# A nanobody against a DUF2004 domain-containing protein

The target was a DUF2004 domain-containing protein from Rhodobacterales: MTDHNGKEAIARNEIKRVFGTPEGEDNVSLFVTHHLDELSSEEWREVCGAGTPSAQQILSSLALVSKWSSQDSEIIDIFDFSLPKNTTQYVISVAFDGDDISKITMES

The starting nanobody, numbered sequentially along its chain, was: QVQLVESGGALVQPGGSLRLSCAASGFTFRLKLVRWYRQAPGKEREWVAGMIIAFSIPSYEDSVKGRFTISRDDARNTVYLQMNSLKPEDTAVYYCNVFIRREYWGQGTQVTVSS

Predicted complex (target, then binder):
Amino acid sequence: MTDHNGKEAIARNEIKRVFGTPEGEDNVSLFVTHHLDELSSEEWREVCGAGTPSAQQILSSLALVSKWSSQDSEIIDIFDFSLPKNTTQYVISVAFDGDDISKITMES
Amino acid sequence: QVQLVESGGALVQPGGSLRLSCAASGFTFRLKLVRWYRQAPGKEREWVAGMIIAFSIPSYEDSVKGRFTISRDDARNTVYLQMNSLKPEDTAVYYCNVFIRREYWGQGTQVTVSS
């Protein structure tokens, strides 16, 4: 079984991969574009160090804000990412089925 | 108030082309995720294409890839869907959509591909 650190890395890679693709259209891409619209340049400076950030700067700024078990067990299979510093209540939630990602959603 | 107005729908022969327009008022497309959906009679509305305007990144549903192209004209605050090599199964009402804290939809424009 892939451990939690390995799953976090897998999740981050998949978030970057689906951005701007059909798979990310209603999750990662929506999260990014929503916050481009909502945050000021000052807030972006706080989040990722640039007032007009690139896609890569935004994606690299995502922090793991929670991880938990969908089955109320010891197996952590949900990893929630968001902008740092409590900037937003929205998260990108990455769900695993075993060692594989089964779903990515934008949650609040 | 946010409004989206689609235009350009028409009756065309199979293999023909159309360009749809989505004109926005009450906001600009500059930082938005804009999407095109379609709905054929008796079917659920389905996503067709989208563009992350801030980065000029388009994406397409597999069945339209290579035939449809999404583009924009910032000066006219308008997004386009160029549809080539049209097939009867492309017959639908086409809608543009943007999310600004909730979804906003245009009224739709009818595309009919028939002999």

All the structures and outcomes here are model predictions, untested by experiment.

## CDR1 and CDR2 along the target's helices

We begin with A54M, in the binder's CDR2, where alanine only grazed target L36. The predicted verdict was strongly detrimental. No reliable binding pose emerged, so perhaps the long methionine fitted poorly here.

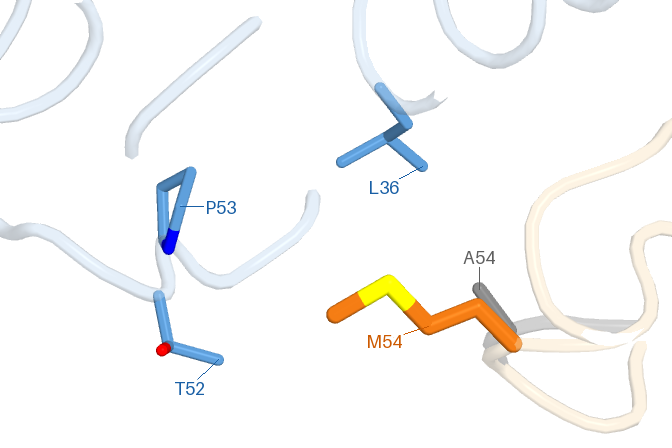
A54M beside target L36, T52 and P53, with the old side chain gray, the new one orange and target residues blue. Throughout, dashed lines are the polar contacts of just the one model drawn; the discussion ignores those that don't recur across predictions.

Next came K32F/F55A. In CDR1, binder K32 formed a salt bridge with target D37; in CDR2, F55 lay against target F19, L36, S54 and A55. Modelled binding was far weaker than in the baseline, our best design so far. The pose became uncertain, and losing either the charge or the ring could have been responsible.

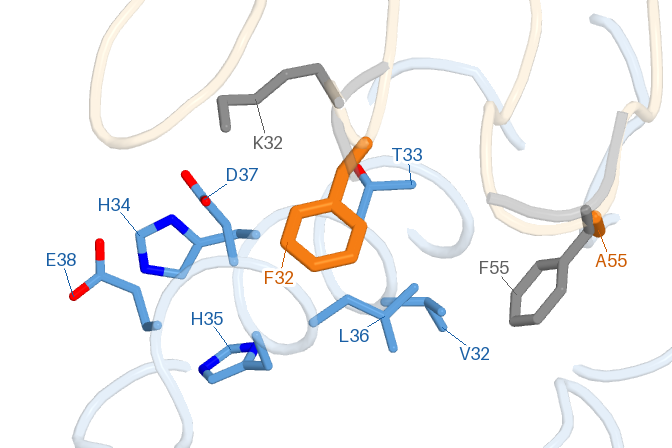
K32F/F55A overlaid on the baseline pose, near target V32, L36 and D37.

L33D/F55H changed that same ring along with CDR1's L33, which touched target E25, S29, L30 and T33. The pair was expected to weaken the complex greatly. No dependable pose remained, plausibly because both substitutions put polar groups into greasy contacts.

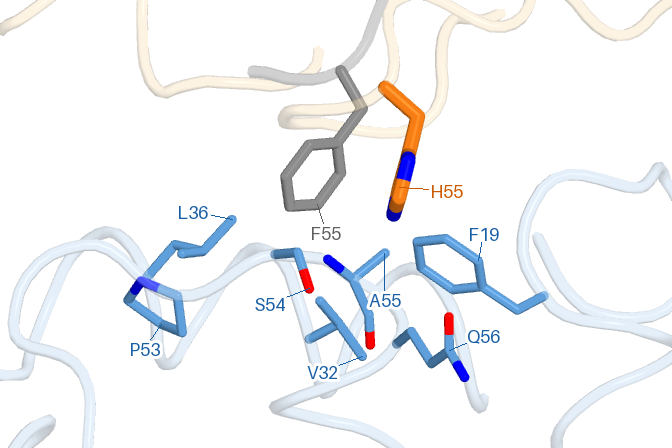
F55H overlaid on the baseline pose, near target F19, L36 and A55.

R35D reversed a CDR1 charge that paired with target E25. The model left this binder much less able to bind. It found no convincing pose, as one might expect with two acids facing each other.

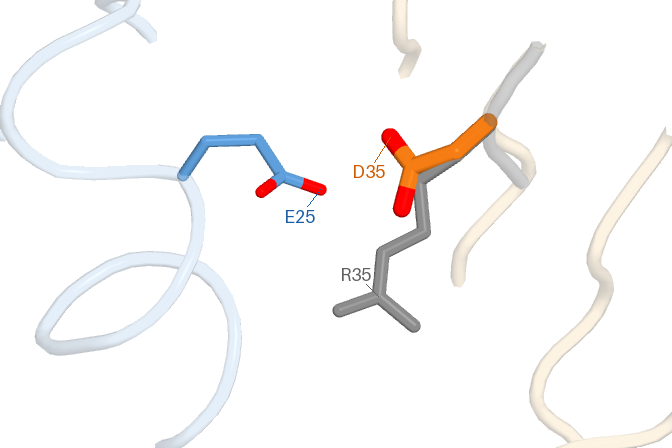
R35D overlaid on the baseline pose, beside target E25.

Then came L31T/F55W. CDR1's L31 rested against target D37, and F55 sat on the patch around target F19. The prediction was beneficial, and this became the baseline. Threonine hydrogen-bonded to target D37 and touched L36, while tryptophan kept the phenylalanine's contacts and added target V32. A polar partner for the acid and a broader ring both made sense, though we could not divide the credit.

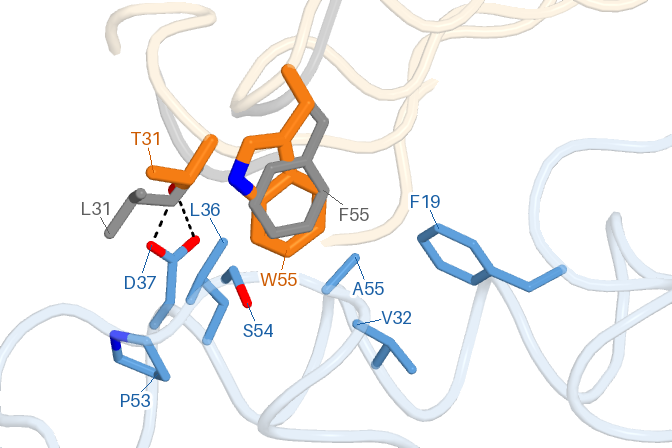
L31T/F55W among target F19, V32, L36 and D37.

L33I/I52D altered binder L33, now against target L30 and T33, and CDR2's I52, against target F19 and T33. Computed binding fell far below the baseline. The pose was unresolved; a charge beside target F19 was a likely cause, but isoleucine's different branching could also have mattered.

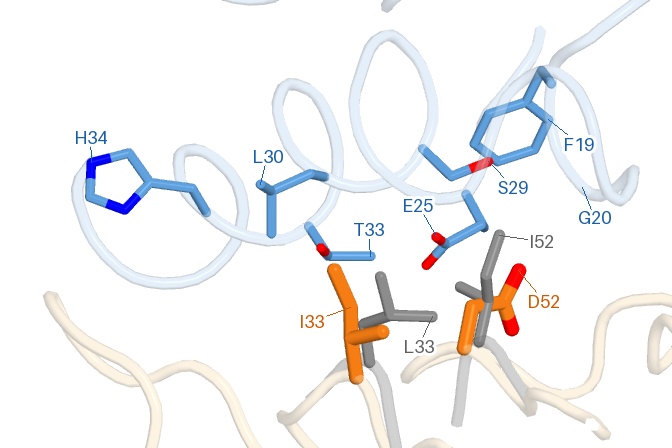
L33I/I52D overlaid on the baseline pose, near target F19, L30 and T33.

## CDR3 and the contacts around target T33 and L36

R101G removed a CDR3 side chain that formed a salt bridge with target E38. It was expected to strengthen the complex, and was carried forward. Glycine merely brushed target H34 and Y90, so contacts did not explain the gain. Perhaps holding arginine in place cost more than its bridge returned.

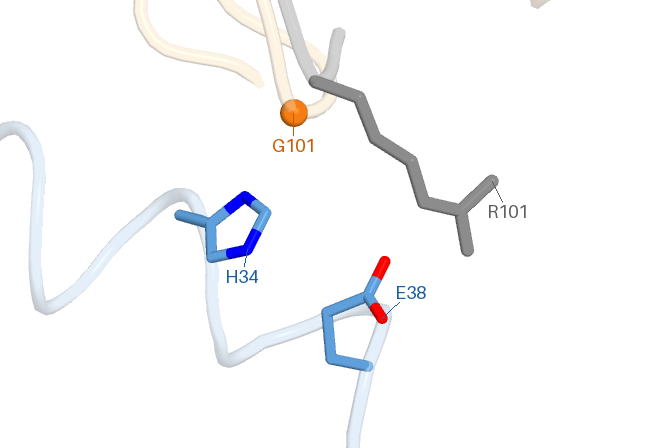
R101G near target H34 and E38.

L33Y put a ring where the binder's leucine met target S29, L30 and T33. The variant was predicted to bind less well. Tyrosine added target E25 and binder W55 reached target I58, but binder I52, I57 and S59 lost target S29, G20 and P22, respectively. The extra bulk probably disturbed the neighbouring fit.

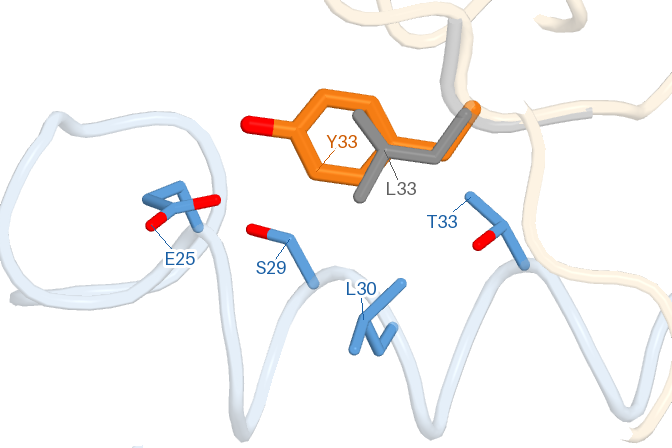
L33Y against target E25, S29, L30 and T33.

With A54L we returned to the alanine that skimmed target L36. The computed effect was beneficial, giving us a new baseline. Leucine settled against target L36, although binder I52 lost target S29. Why had methionine fared so differently? Leucine's branched shape may have fitted better, but the baseline had also changed between those rounds.

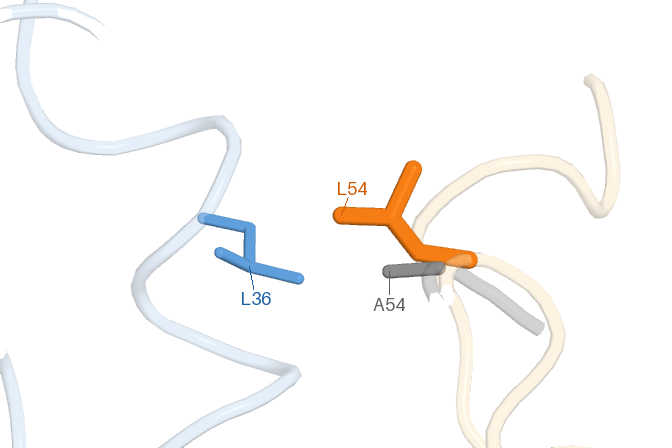
A54L beside target L36.

I52Y enlarged the binder side chain lying against target F19 and T33. Predicted binding was much weaker than the baseline's. No trustworthy pose was found, suggesting too little room for a ring.

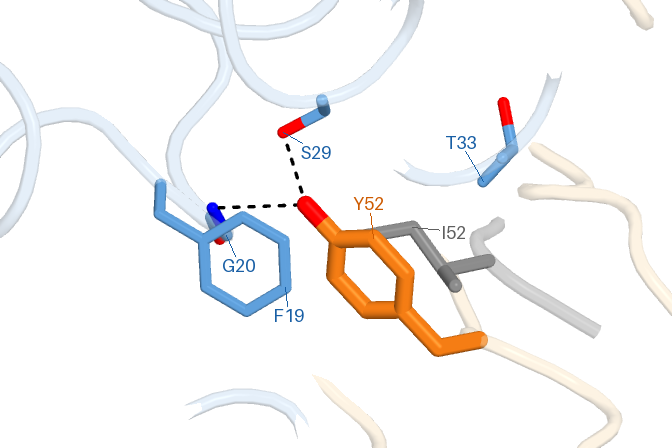
I52Y near target F19, G20, S29 and T33.

G101R restored arginine where the binder's glycine lightly touched target H34 and Y90. This was expected to weaken the complex. The salt bridge to target E38 returned, again showing that an attractive contact need not bring a net gain.

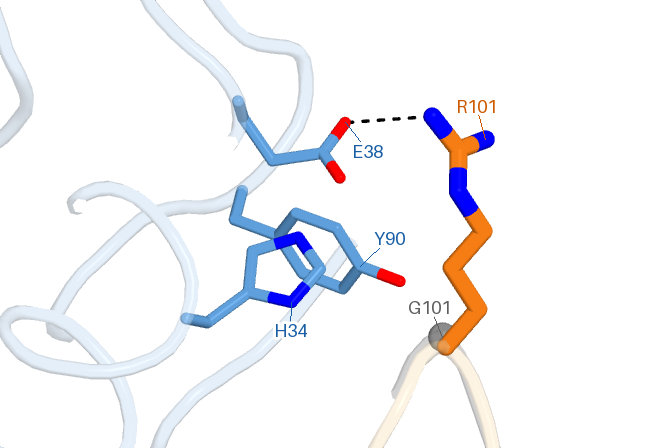
G101R near target H34, E38 and Y90.

G101H tried histidine in place of that same glycine. The model left the binder about as able to bind as before, so glycine stayed. Histidine leaned on target H34 and hydrogen-bonded to E38, contacts that apparently just offset the cost of accommodating it.

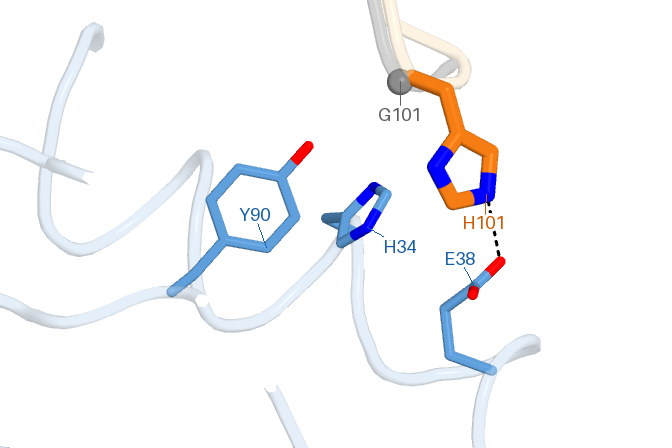
G101H near target H34, E38 and Y90.

## The surface around target E25 and F19

R35P replaced the binder arginine that bridged to target E25. The predicted effect was severely detrimental. As with aspartate, no credible pose remained. Both substitutions removed the positive charge, and proline may also have distorted the backbone.

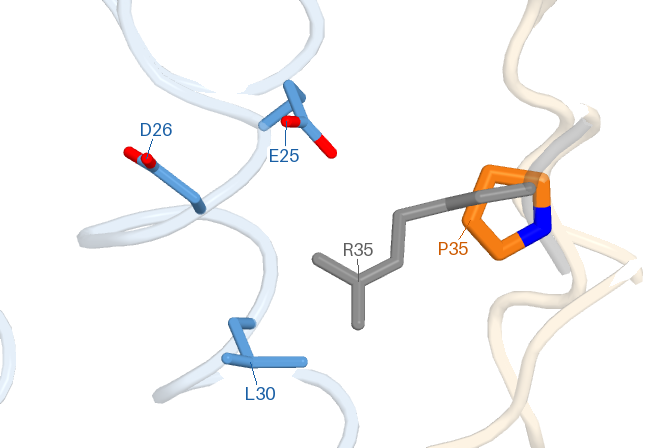
R35P overlaid on the baseline pose, near target E25, D26 and L30.

I52V/W55I shrank two binder side chains: I52 touched target F19 and T33, and W55 covered target F19, V32, L36, S54 and A55. Modelled binding was far weaker. Valine kept its partners, while isoleucine traded target V32 for I58. The pose shifted, adding some contacts elsewhere, but binder L33 left target S29 and L30, and T31 stopped packing against target D37. Together, the smaller residues may have seated the binder less well.

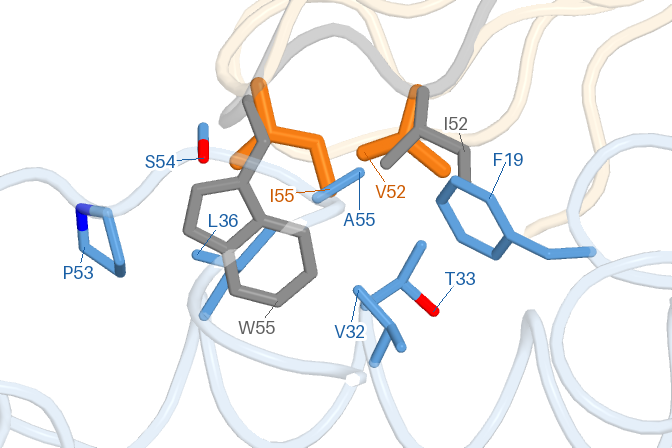
I52V/W55I near target F19, T33 and L36, with the old binder laid onto the new pose.

T31I/L33D changed the binder threonine that touched target L36 and hydrogen-bonded to D37, plus the leucine on target S29, L30 and T33. We got a prediction of a greatly weakened complex. The pose was uncertain; the missing hydroxyl, the new acid or both could have been responsible.

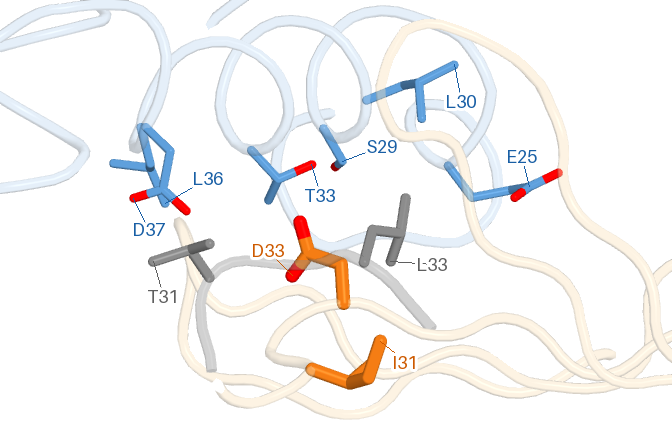
T31I/L33D overlaid on the baseline pose, near target L30, T33 and D37.

W55M changed only the binder's tryptophan, on the patch around target F19, V32 and L36. The variant was predicted to be far less able to bind. With no reliable pose, it suggested that a flexible hydrophobic chain could not replace a broad, rigid ring.

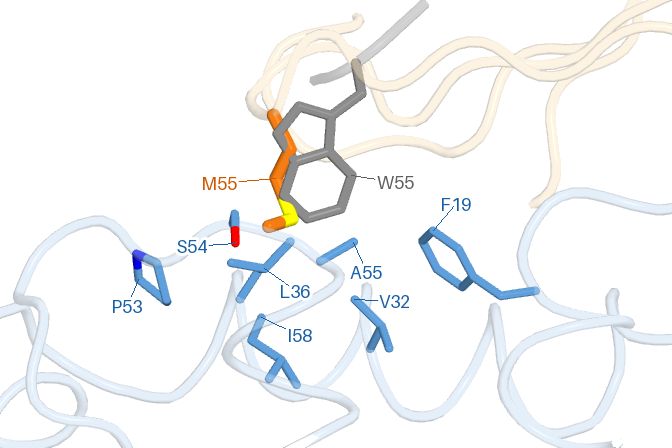
W55M among target F19, V32, L36 and A55.

L33S shortened the binder's leucine lying across target S29, L30 and T33. The computed verdict was strongly detrimental. Serine retained only target T33, and was probably too small and polar to cover this surface.

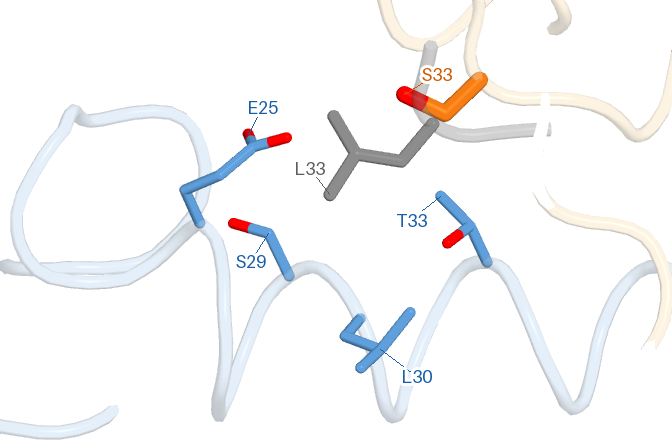
L33S near target E25, S29, L30 and T33.

I57A trimmed a CDR2 residue resting on target F19 and G20. Predicted binding dropped far below the baseline. No convincing pose survived, presumably because alanine left much of target F19 uncovered.

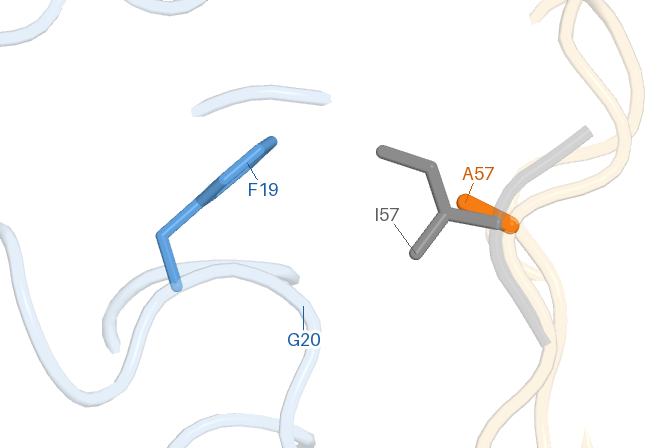
I57A overlaid on the baseline pose, beside target F19 and G20.

I52E/G101D introduced acids at binder I52, against target F19 and T33, and at G101, just touching target H34 and Y90. The pair was expected to weaken the complex sharply. The pose was unresolved, and either burying a charge near target F19 or repelling target E38 could have contributed.

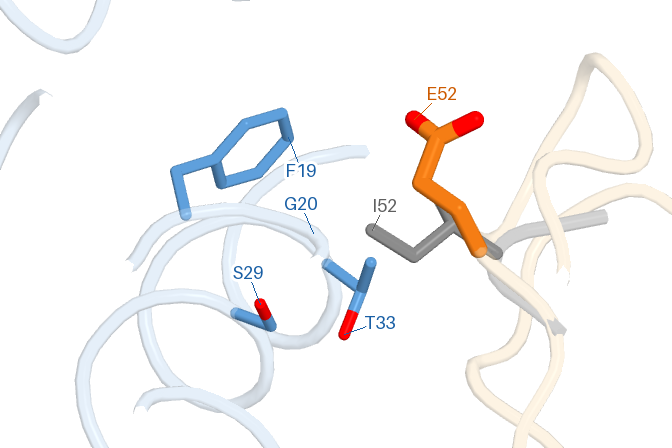
I52E overlaid on the baseline pose, near target F19, G20, S29 and T33.

## The interface as a whole

The best design carried L31T/A54L/F55W/R101G and was predicted to bind far better than the starting nanobody, with a confidently modelled interface.

Its sequence was: QVQLVESGGALVQPGGSLRLSCAASGFTFRTKLVRWYRQAPGKEREWVAGMIILWSIPSYEDSVKGRFTISRDDARNTVYLQMNSLKPEDTAVYYCNVFIGREYWGQGTQVTVSS

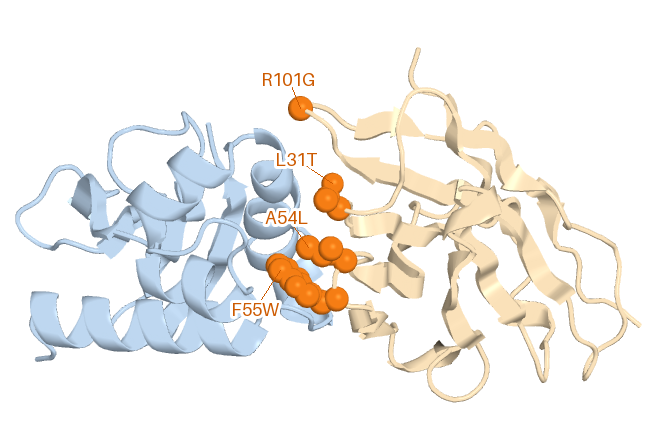
The final complex, with the target pale blue, the binder pale orange and the changed side chains as orange spheres.

So what did this target want? The predictions favored hydrophobic cover around target F19 and L36: a large aromatic at binder position 55, isoleucines at 52 and 57, and leucine at 54. They favored a medium-sized leucine at binder 33, against target L30 and T33, and arginine at 35, opposite target E25. Target D37 was met by binder T31 and K32, though neither was tested alone. At binder 101, glycine or histidine was preferred to arginine. Binder W47, S59 and F99 also made contacts, but were never varied.

The predictions argued against methionine at binder 54 or 55, tyrosine at 33 or 52, and shrinking 33 or 57. Every variant that added an acid also fared badly, although most carried a second substitution. Above all, the predictions favored side chains shaped to fit the hydrophobic surface, with the positive charge opposite target E25 preserved.